# Fitting a minibinder to a UPF0235 protein

How does a small protein grip a surface that mixes aliphatic side chains with glycines, a glutamine and an arginine? Nonpolar groups need covering, while polar groups need partners to replace the water they lose. This is the problem facing a 70-residue minibinder against the UPF0235 protein PHYC_00825 from Phycisphaerae. Nothing here has been assayed; all structures and effects on binding are a model's predictions.

Target sequence: MRVKIEEEAKSRGSPPACRLSVKVVPGSRKSQIVGVLGDRLKIKVAAPPEDGRANRAMCELLAGALGISSRGVSVIAGLTHPEKTVRVEGLTGPQVRTRLGV

Starting binder: SLERKRIIKAVEKETLKLFKIYKEKKKRGEPLPPGFAPFLEIVKKKFKGKNPKIVIEAFFAVVEREFGNQ

A model of the two together, with the target as the first chain:
């Protein structure tokens, strides 16, 4: 199965954006992108789940792996659930797929 | 600028060297890291002191050229 990446509809003059389906495992020894799990990207984070810390750690990890600012990576669904939707600003869906090797 | 162009060319050269190693490992069936983050870290260390935005952009331009639409 492919990781689910959905491009947002383009507005005139707006940068590209897309939505990435992930599954987050908090409280790990080391933060890392693990691989594909069904249609989701599996991500381990060292941060605990409380107070949005796991979400911030995941977004920082993804931003680094994508070569963009962490300001361009945010959780838009599943804030308190392991299965999340992450919005990526500034890259097309194909660019995200290529940069992550998925 | 000439400095920007020099950085881009140097990063591309180094990144292609790493990807030659990657492709040889893949051909042999050796284990490979997921994605390109480990290679990016090698390149960032090698070009420490240069504008990191230029280094990162040049790295991913090579990634997209070599692995885009594959």
């Amino acid at each position: 199965m492919r990781v689910k990446i959905e491009e947002e509809a383009k507005s005139r003059g707006s940068p590209p954006a897309c939505r990435l389906s992930v599954k987050v495992v908090p409280g790990s020894r080391k933060s890392q992108i693990v691989g594909v799990l069904g249609d989701r990207l599996k991500i381990k984070v060292a941060a605990p789940p409380e107070d949005g810390r796991a979400n911030r750690a995941m977004c920082e990890l993804l931003a680094g792996a994508l070569g963009i600012s962490s300001r361009g990576v945010s959780v838009i669904a599943g804030l308190t659930h392991p299965e999340k939707t992450v919005r990526v600003e500034g890259l097309t869906g194909p660019q995200v797929r290529t940069r992550l090797g998925v | 600028s000439l400095e920007r162009k020099r950085i881009i060319k140097a990063v591309e050269k180094e990144t292609l060297k790493l990807f030659k190693i990657y492709k040889e490992k893949k051909k042999r069936g050796e284990p490979l890291p997921p994605g390109f983050a480990p290679f990016l870290e090698i390149v960032k260390k090698k070009f420490k002191g240069k504008n990191p935005k230029i280094v990162i952009e040049a790295f991913f331009a090579v990634v997209e050229r070599e692995f885009g639409n594959q």

At the outset, the binder's third helix lays Ile56 against target Gly67, and Phe60 against target Leu66, Gly67 and Arg99. Binder Glu64 hydrogen-bonds to target Gln95 and forms a salt bridge with target Arg99.

Each candidate is made from and compared with the template, the best design so far. Residues belong to the binder unless marked as the target's.

## The third helix and the loop

The first candidate has tryptophan in place of Phe60 and aspartate in place of Glu64. Predicted binding is far weaker. The model finds no reliable placement for the binder. A larger ring and a shorter acid could each disturb the helix's fit, and this pair cannot separate them.

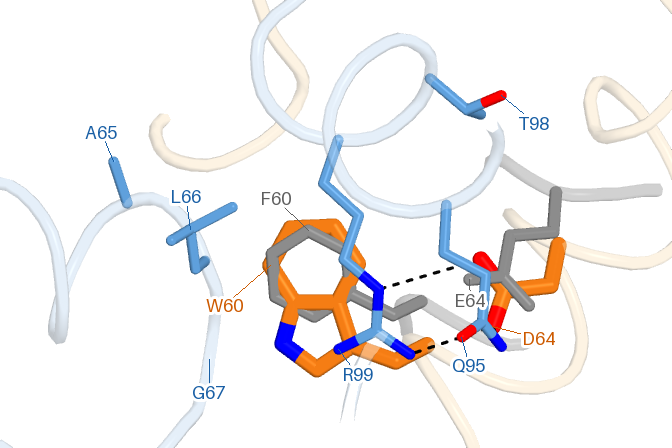
Trp60 and Asp64 near target Leu66, Gln95 and Arg99, with old side chains gray, new ones orange and target residues blue. Only one of the repeated predictions is pictured each time, with dashes for its possible hydrogen bonds; the discussion ignores those that don't recur across predictions.

Tyrosine in place of loop residue Phe36, with glutamine in place of Val63 on the third helix, is predicted to destabilize the complex greatly. Both original residues graze target Thr98 and Arg99, and no convincing bound arrangement survives their replacement. The added polar groups may be costly to bury.

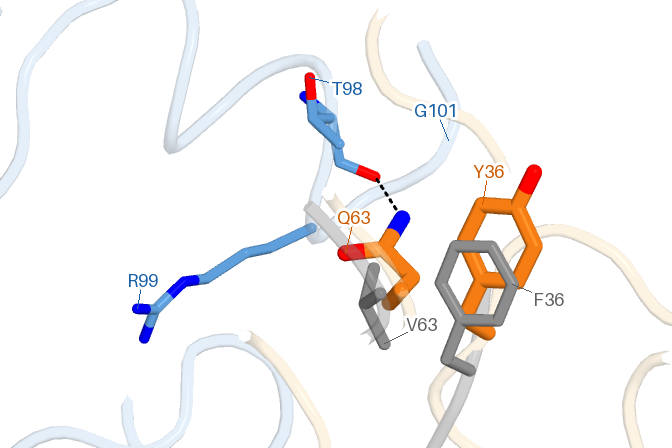
Tyr36 and Gln63 beside target Thr98, Arg99 and Gly101.

Leucine in place of Pro34, also in the loop, is predicted to stabilize the complex. Proline only brushes target Ile33 and Val34, whereas leucine rests against target Gly35 and Val102. Its longer, branched side chain probably covers nonpolar surface beyond proline's reach. This candidate becomes the template.

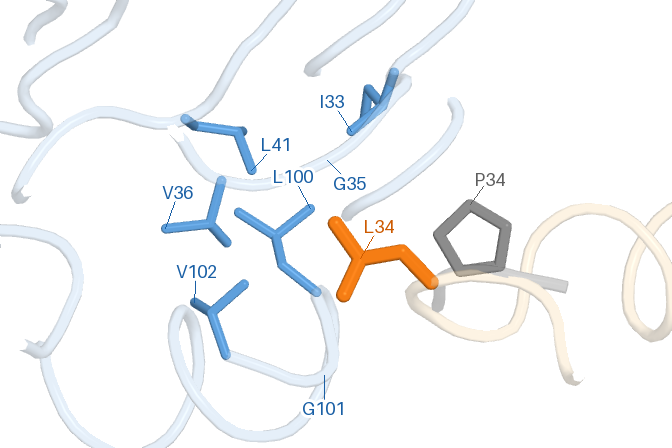
Leucine in place of Pro34, among target Ile33, Gly35 and Val102.

Threonine in place of both loop residue Gly35 and Asn69, near the chain's end, is predicted to be very harmful. Gly35 makes a backbone hydrogen bond with target Leu100; Thr35 instead leans on target Ile33, and Leu34 leaves target Val102. Position 69 loses a faint touch on target Thr98. The loop may need glycine's flexibility, though neither mutation is isolated.

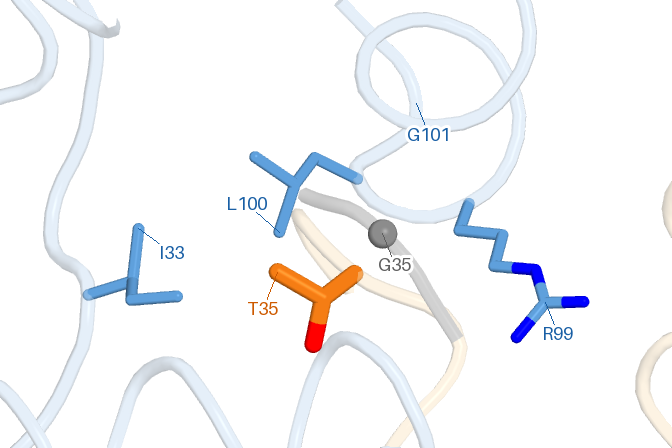
Threonine in place of Gly35, near target Ile33 and Leu100.

With threonine in place of Leu34 and glutamate in place of Phe67 on the third helix, predicted binding is weaker. Thr34 meets target Ile33 and Gly35 and hydrogen-bonds to the backbone of target Val34, but misses target Val102. Position 67 still skims target Thr98. The new bond apparently cannot repay the combined cost.

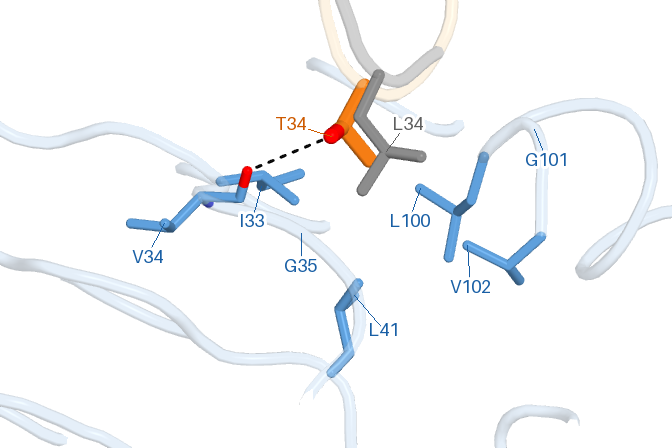
Threonine in place of Leu34, with target Ile33, Val34 and Gly35.

Tyrosine in place of Leu40 on the second helix, plus lysine in place of Glu64, is predicted to be severely damaging. The binder no longer docks convincingly. Leu40 hardly reaches target Gly64, so charge reversal is the likelier culprit: lysine would face the positive target Arg99 where an acid pairs with it in the template.

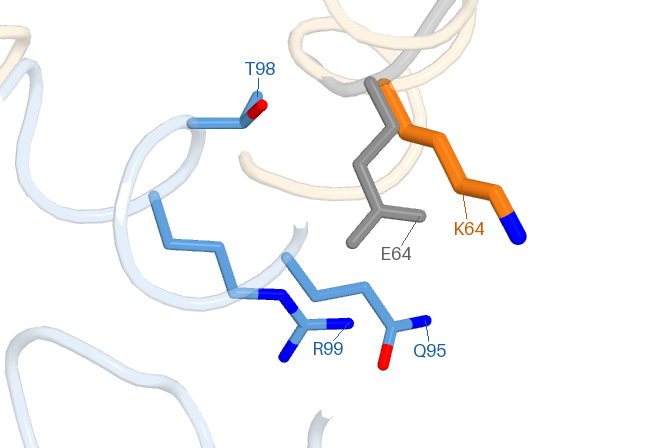
Lysine in place of Glu64, near target Gln95 and Arg99.

Isoleucine in place of Phe60 makes predicted binding much weaker. It keeps target Leu66 and Arg99, but both it and Ile56 lose target Gly67. The loop's contacts shift too: Phe36 takes over the backbone bond to target Leu100, and Leu34 releases target Val102. The flat ring may therefore help seat the whole binder.

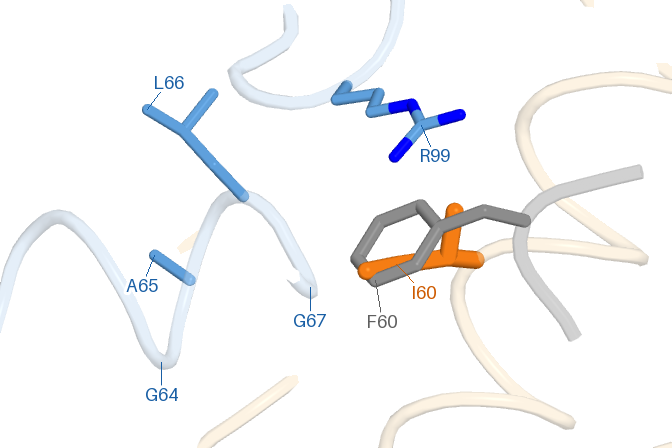
Isoleucine in place of Phe60, with target Leu66, Gly67 and Arg99.

## Around the target's strand and helices

Phenylalanine in place of Leu34, together with tyrosine in place of Phe36, is predicted to be tolerated, with binding about unchanged. Phe34 spreads across target Ile33 through Val36, Leu41 and Val102, while Tyr36 meets target Gly101. However, Gly35 loses its backbone bond and Glu64 its polar links. Broader packing seems merely to offset those losses, and the template stays.

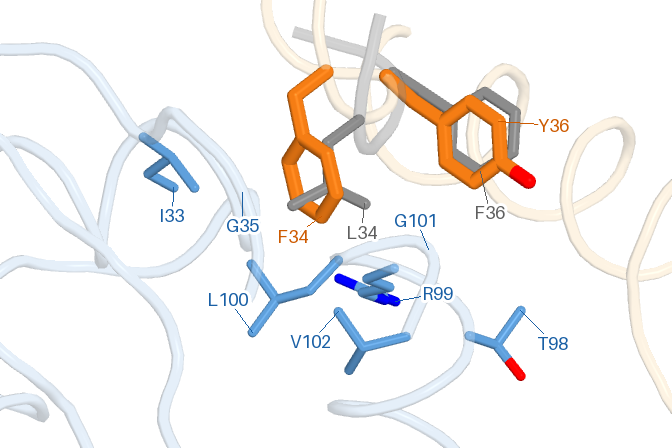
Phe34 and Tyr36 with target Ile33, Gly35, Gly101 and Val102.

Arginine in place of Tyr22 on the first helix, with aspartate in place of Glu64, is predicted to be advantageous. Neither residue at position 22 has a lasting target contact. Asp64 preserves the links to target Gln95 and Arg99, and Phe36 and Val63 now press against that arginine. The shorter acid may draw the surfaces together, although an indirect effect of Arg22 is possible. Both mutations enter the template.

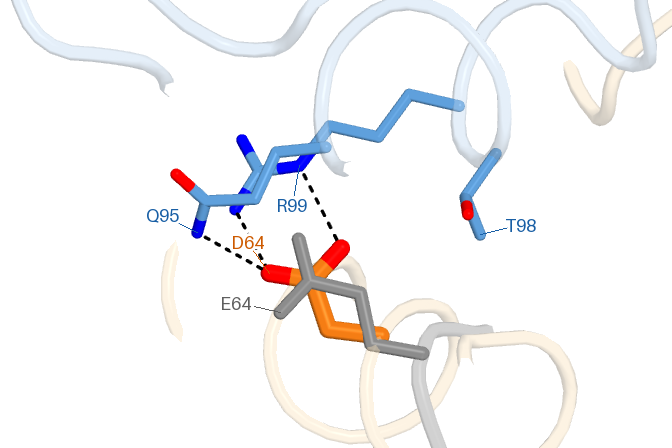
Aspartate in place of Glu64, beside target Gln95 and Arg99.

Phenylalanine in place of Ile56 is predicted to destabilize the complex markedly. Isoleucine lies against target Gly67, while the ring finds no steady partner. Glycine offers only backbone to pack against, which the compact aliphatic group perhaps reaches more easily from here.

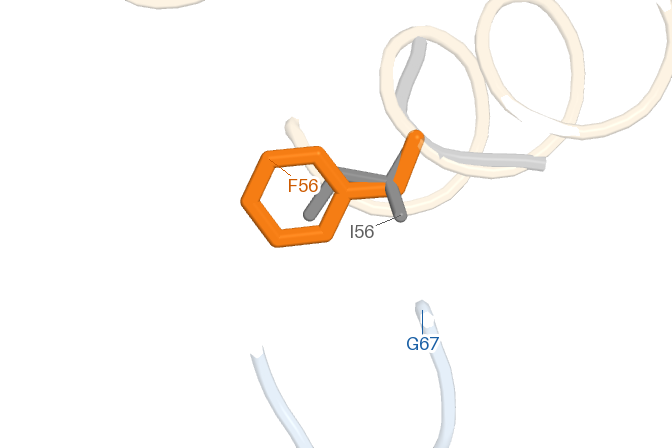
Phenylalanine in place of Ile56, with target Gly67.

## The loop around position 34

Asparagine in place of loop residue Pro31, combined with tyrosine in place of Leu34, gives far weaker predicted binding. Position 31 makes no stable contact either way. Tyr34 lies along target Ile33 to Gly35 but misses target Val102. Its hydroxyl may suit that nonpolar spot poorly, or removing proline may loosen the loop.

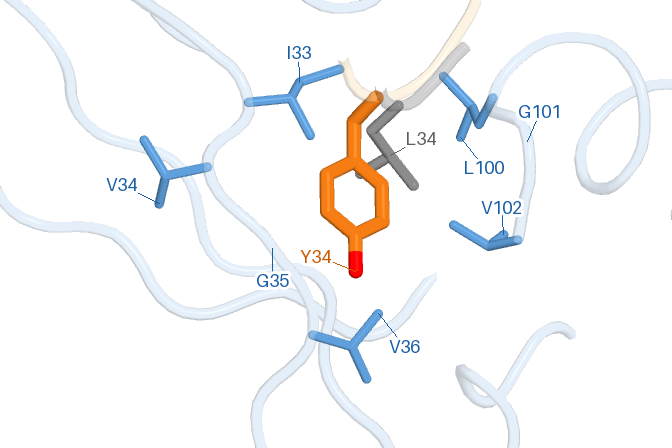
Tyrosine in place of Leu34, near target Ile33, Gly35 and Val102.

Asparagine in place of Leu34 and tyrosine in place of Phe36 are together predicted to be highly damaging. Position 36 stays against target Arg99, but Asn34 only grazes the target and gives up leucine's packing. This points to the short, polar amide as the more probable cause.

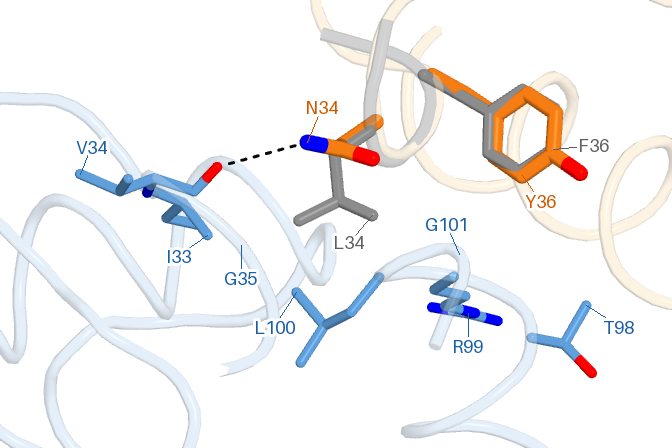
Asn34 and Tyr36 with target Gly35, Arg99 and Leu100.

Lysine in place of Leu34, with aspartate in place of Phe39 on the second helix, is predicted to be harmful. Lysine trades leucine's packing for glancing contact with target Leu100 and Gly101. Position 39 has no steady target partner before or after, though a charge there might unsettle the binder's own fold.

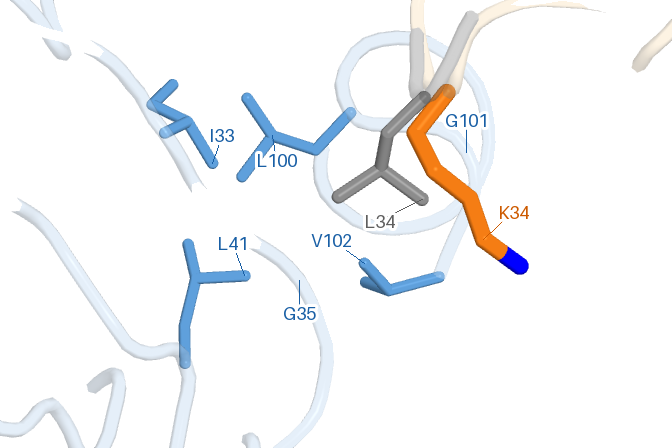
Lysine in place of Leu34, near target Leu100, Gly101 and Val102.

With tryptophan in place of Leu34, predicted binding is much weaker. The indole retains target Gly35 and Val102 and adds target Ile33 and Val36. It also hydrogen-bonds to the backbone of target Leu100, while binder Gly35 loses its bond there. Its bulk may distort the loop, so more contact need not mean a better fit.

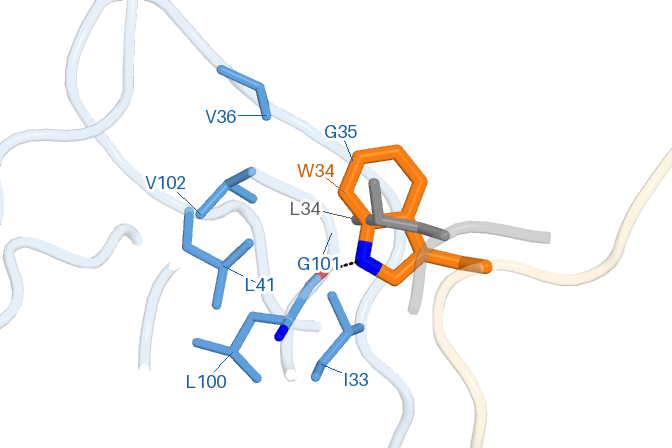
Tryptophan in place of Leu34, among target Ile33, Val36, Leu100 and Val102.

## The side chains around target Thr98 and Arg99

Valine in place of Phe67 is predicted to destabilize the complex. Valine engages target Thr98 more fully than the ring does, yet Val63 comes away from target Arg99. Phenylalanine may serve mainly to support its neighbours.

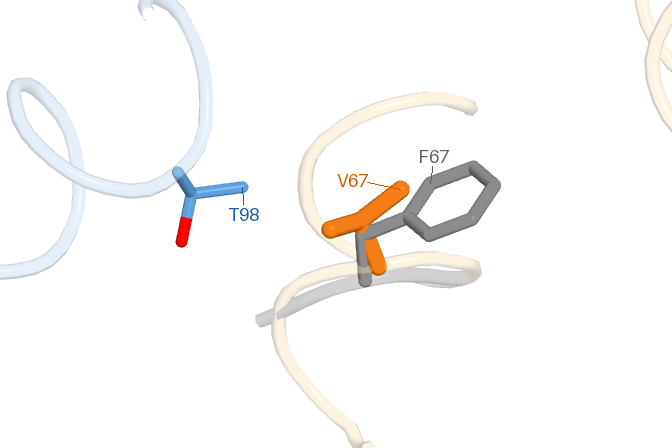
Valine in place of Phe67, beside target Thr98.

Glutamate in place of Val63 is predicted to be very damaging. Valine sits against target Arg99, and with glutamate no dependable complex emerges. An acid might seem a natural partner for arginine, but this position probably needs nonpolar packing, and nearby Asp64 could repel a second negative charge.

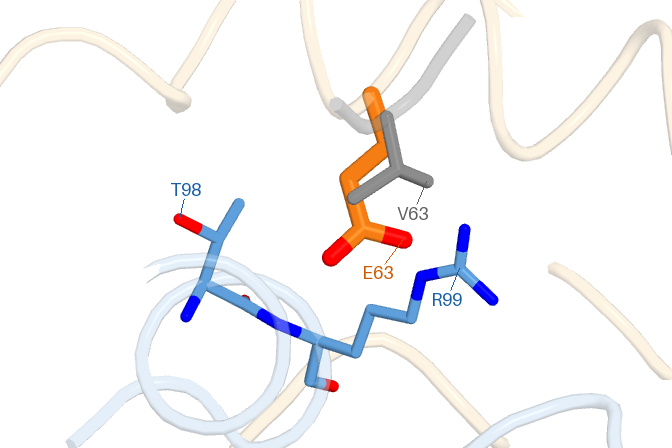
Glutamate in place of Val63, near target Thr98 and Arg99.

Tryptophan in place of Phe60, now on its own, leaves predicted binding far weaker. Both rings touch target Ala65, Leu66, Gly67 and Arg99, but with tryptophan Ile56 loses target Gly67. The larger ring may lift that neighbour away, although the contacts only partly explain so large an effect.

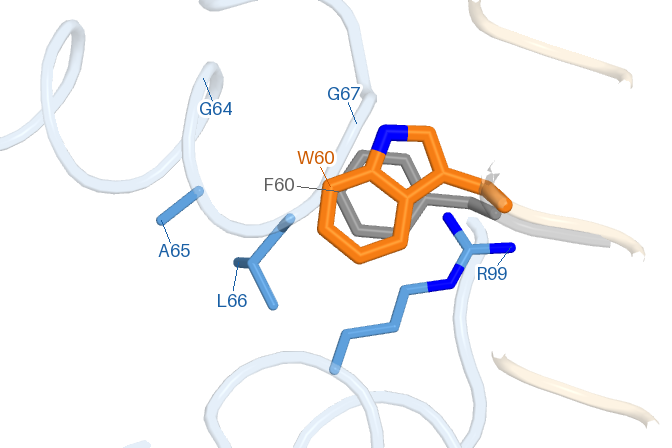
Tryptophan in place of Phe60, with target Ala65, Leu66, Gly67 and Arg99.

Valine in place of Phe36, alongside leucine in place of Phe67, is predicted to be strongly harmful. Val36 scarcely reaches target Arg99, Leu34 loses target Val102, and position 67 still just brushes target Thr98. Shrinking both aromatic residues plausibly leaves the loop poorly supported.

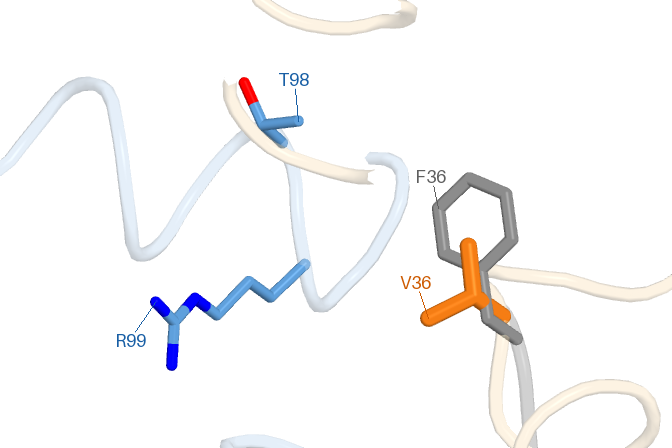
Valine in place of Phe36, near target Thr98 and Arg99.

## The interface as a whole

The best design carries arginine in place of Tyr22, leucine in place of Pro34 and aspartate in place of Glu64. Its predicted binding is far stronger than the starting binder's, and its interface is modelled with confidence.

Final binder: SLERKRIIKAVEKETLKLFKIRKEKKKRGEPLPLGFAPFLEIVKKKFKGKNPKIVIEAFFAVVDREFGNQ

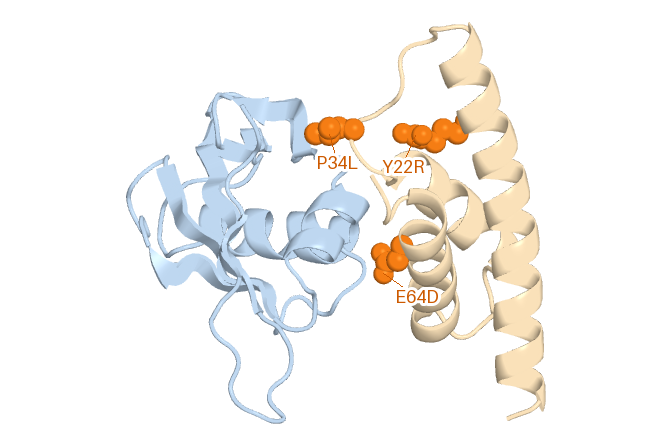
The final complex, with the target pale blue, the binder pale orange and the mutated side chains as orange spheres.

In the loop, the predictions favor leucine at position 34 to reach target Gly35 and Val102, glycine at 35 to bond with the backbone of target Leu100, and an aromatic ring at 36. On the third helix, they favor isoleucine at 56 and phenylalanine at 60 over target Gly67, a small nonpolar residue at 63, and phenylalanine retained at 67. Position 64 calls for an acid, aspartate in the best design, to pair with target Gln95 and Arg99 while positions 36, 60 and 63 surround that arginine.

The predictions argue against polar or charged residues at 34 and 63, a positive charge at 64, and oversized replacements such as tryptophan at 34 or 60 and phenylalanine at 56. On this target, added contact is expected to help when it leaves the existing backbone bond, salt bridge and packing in place.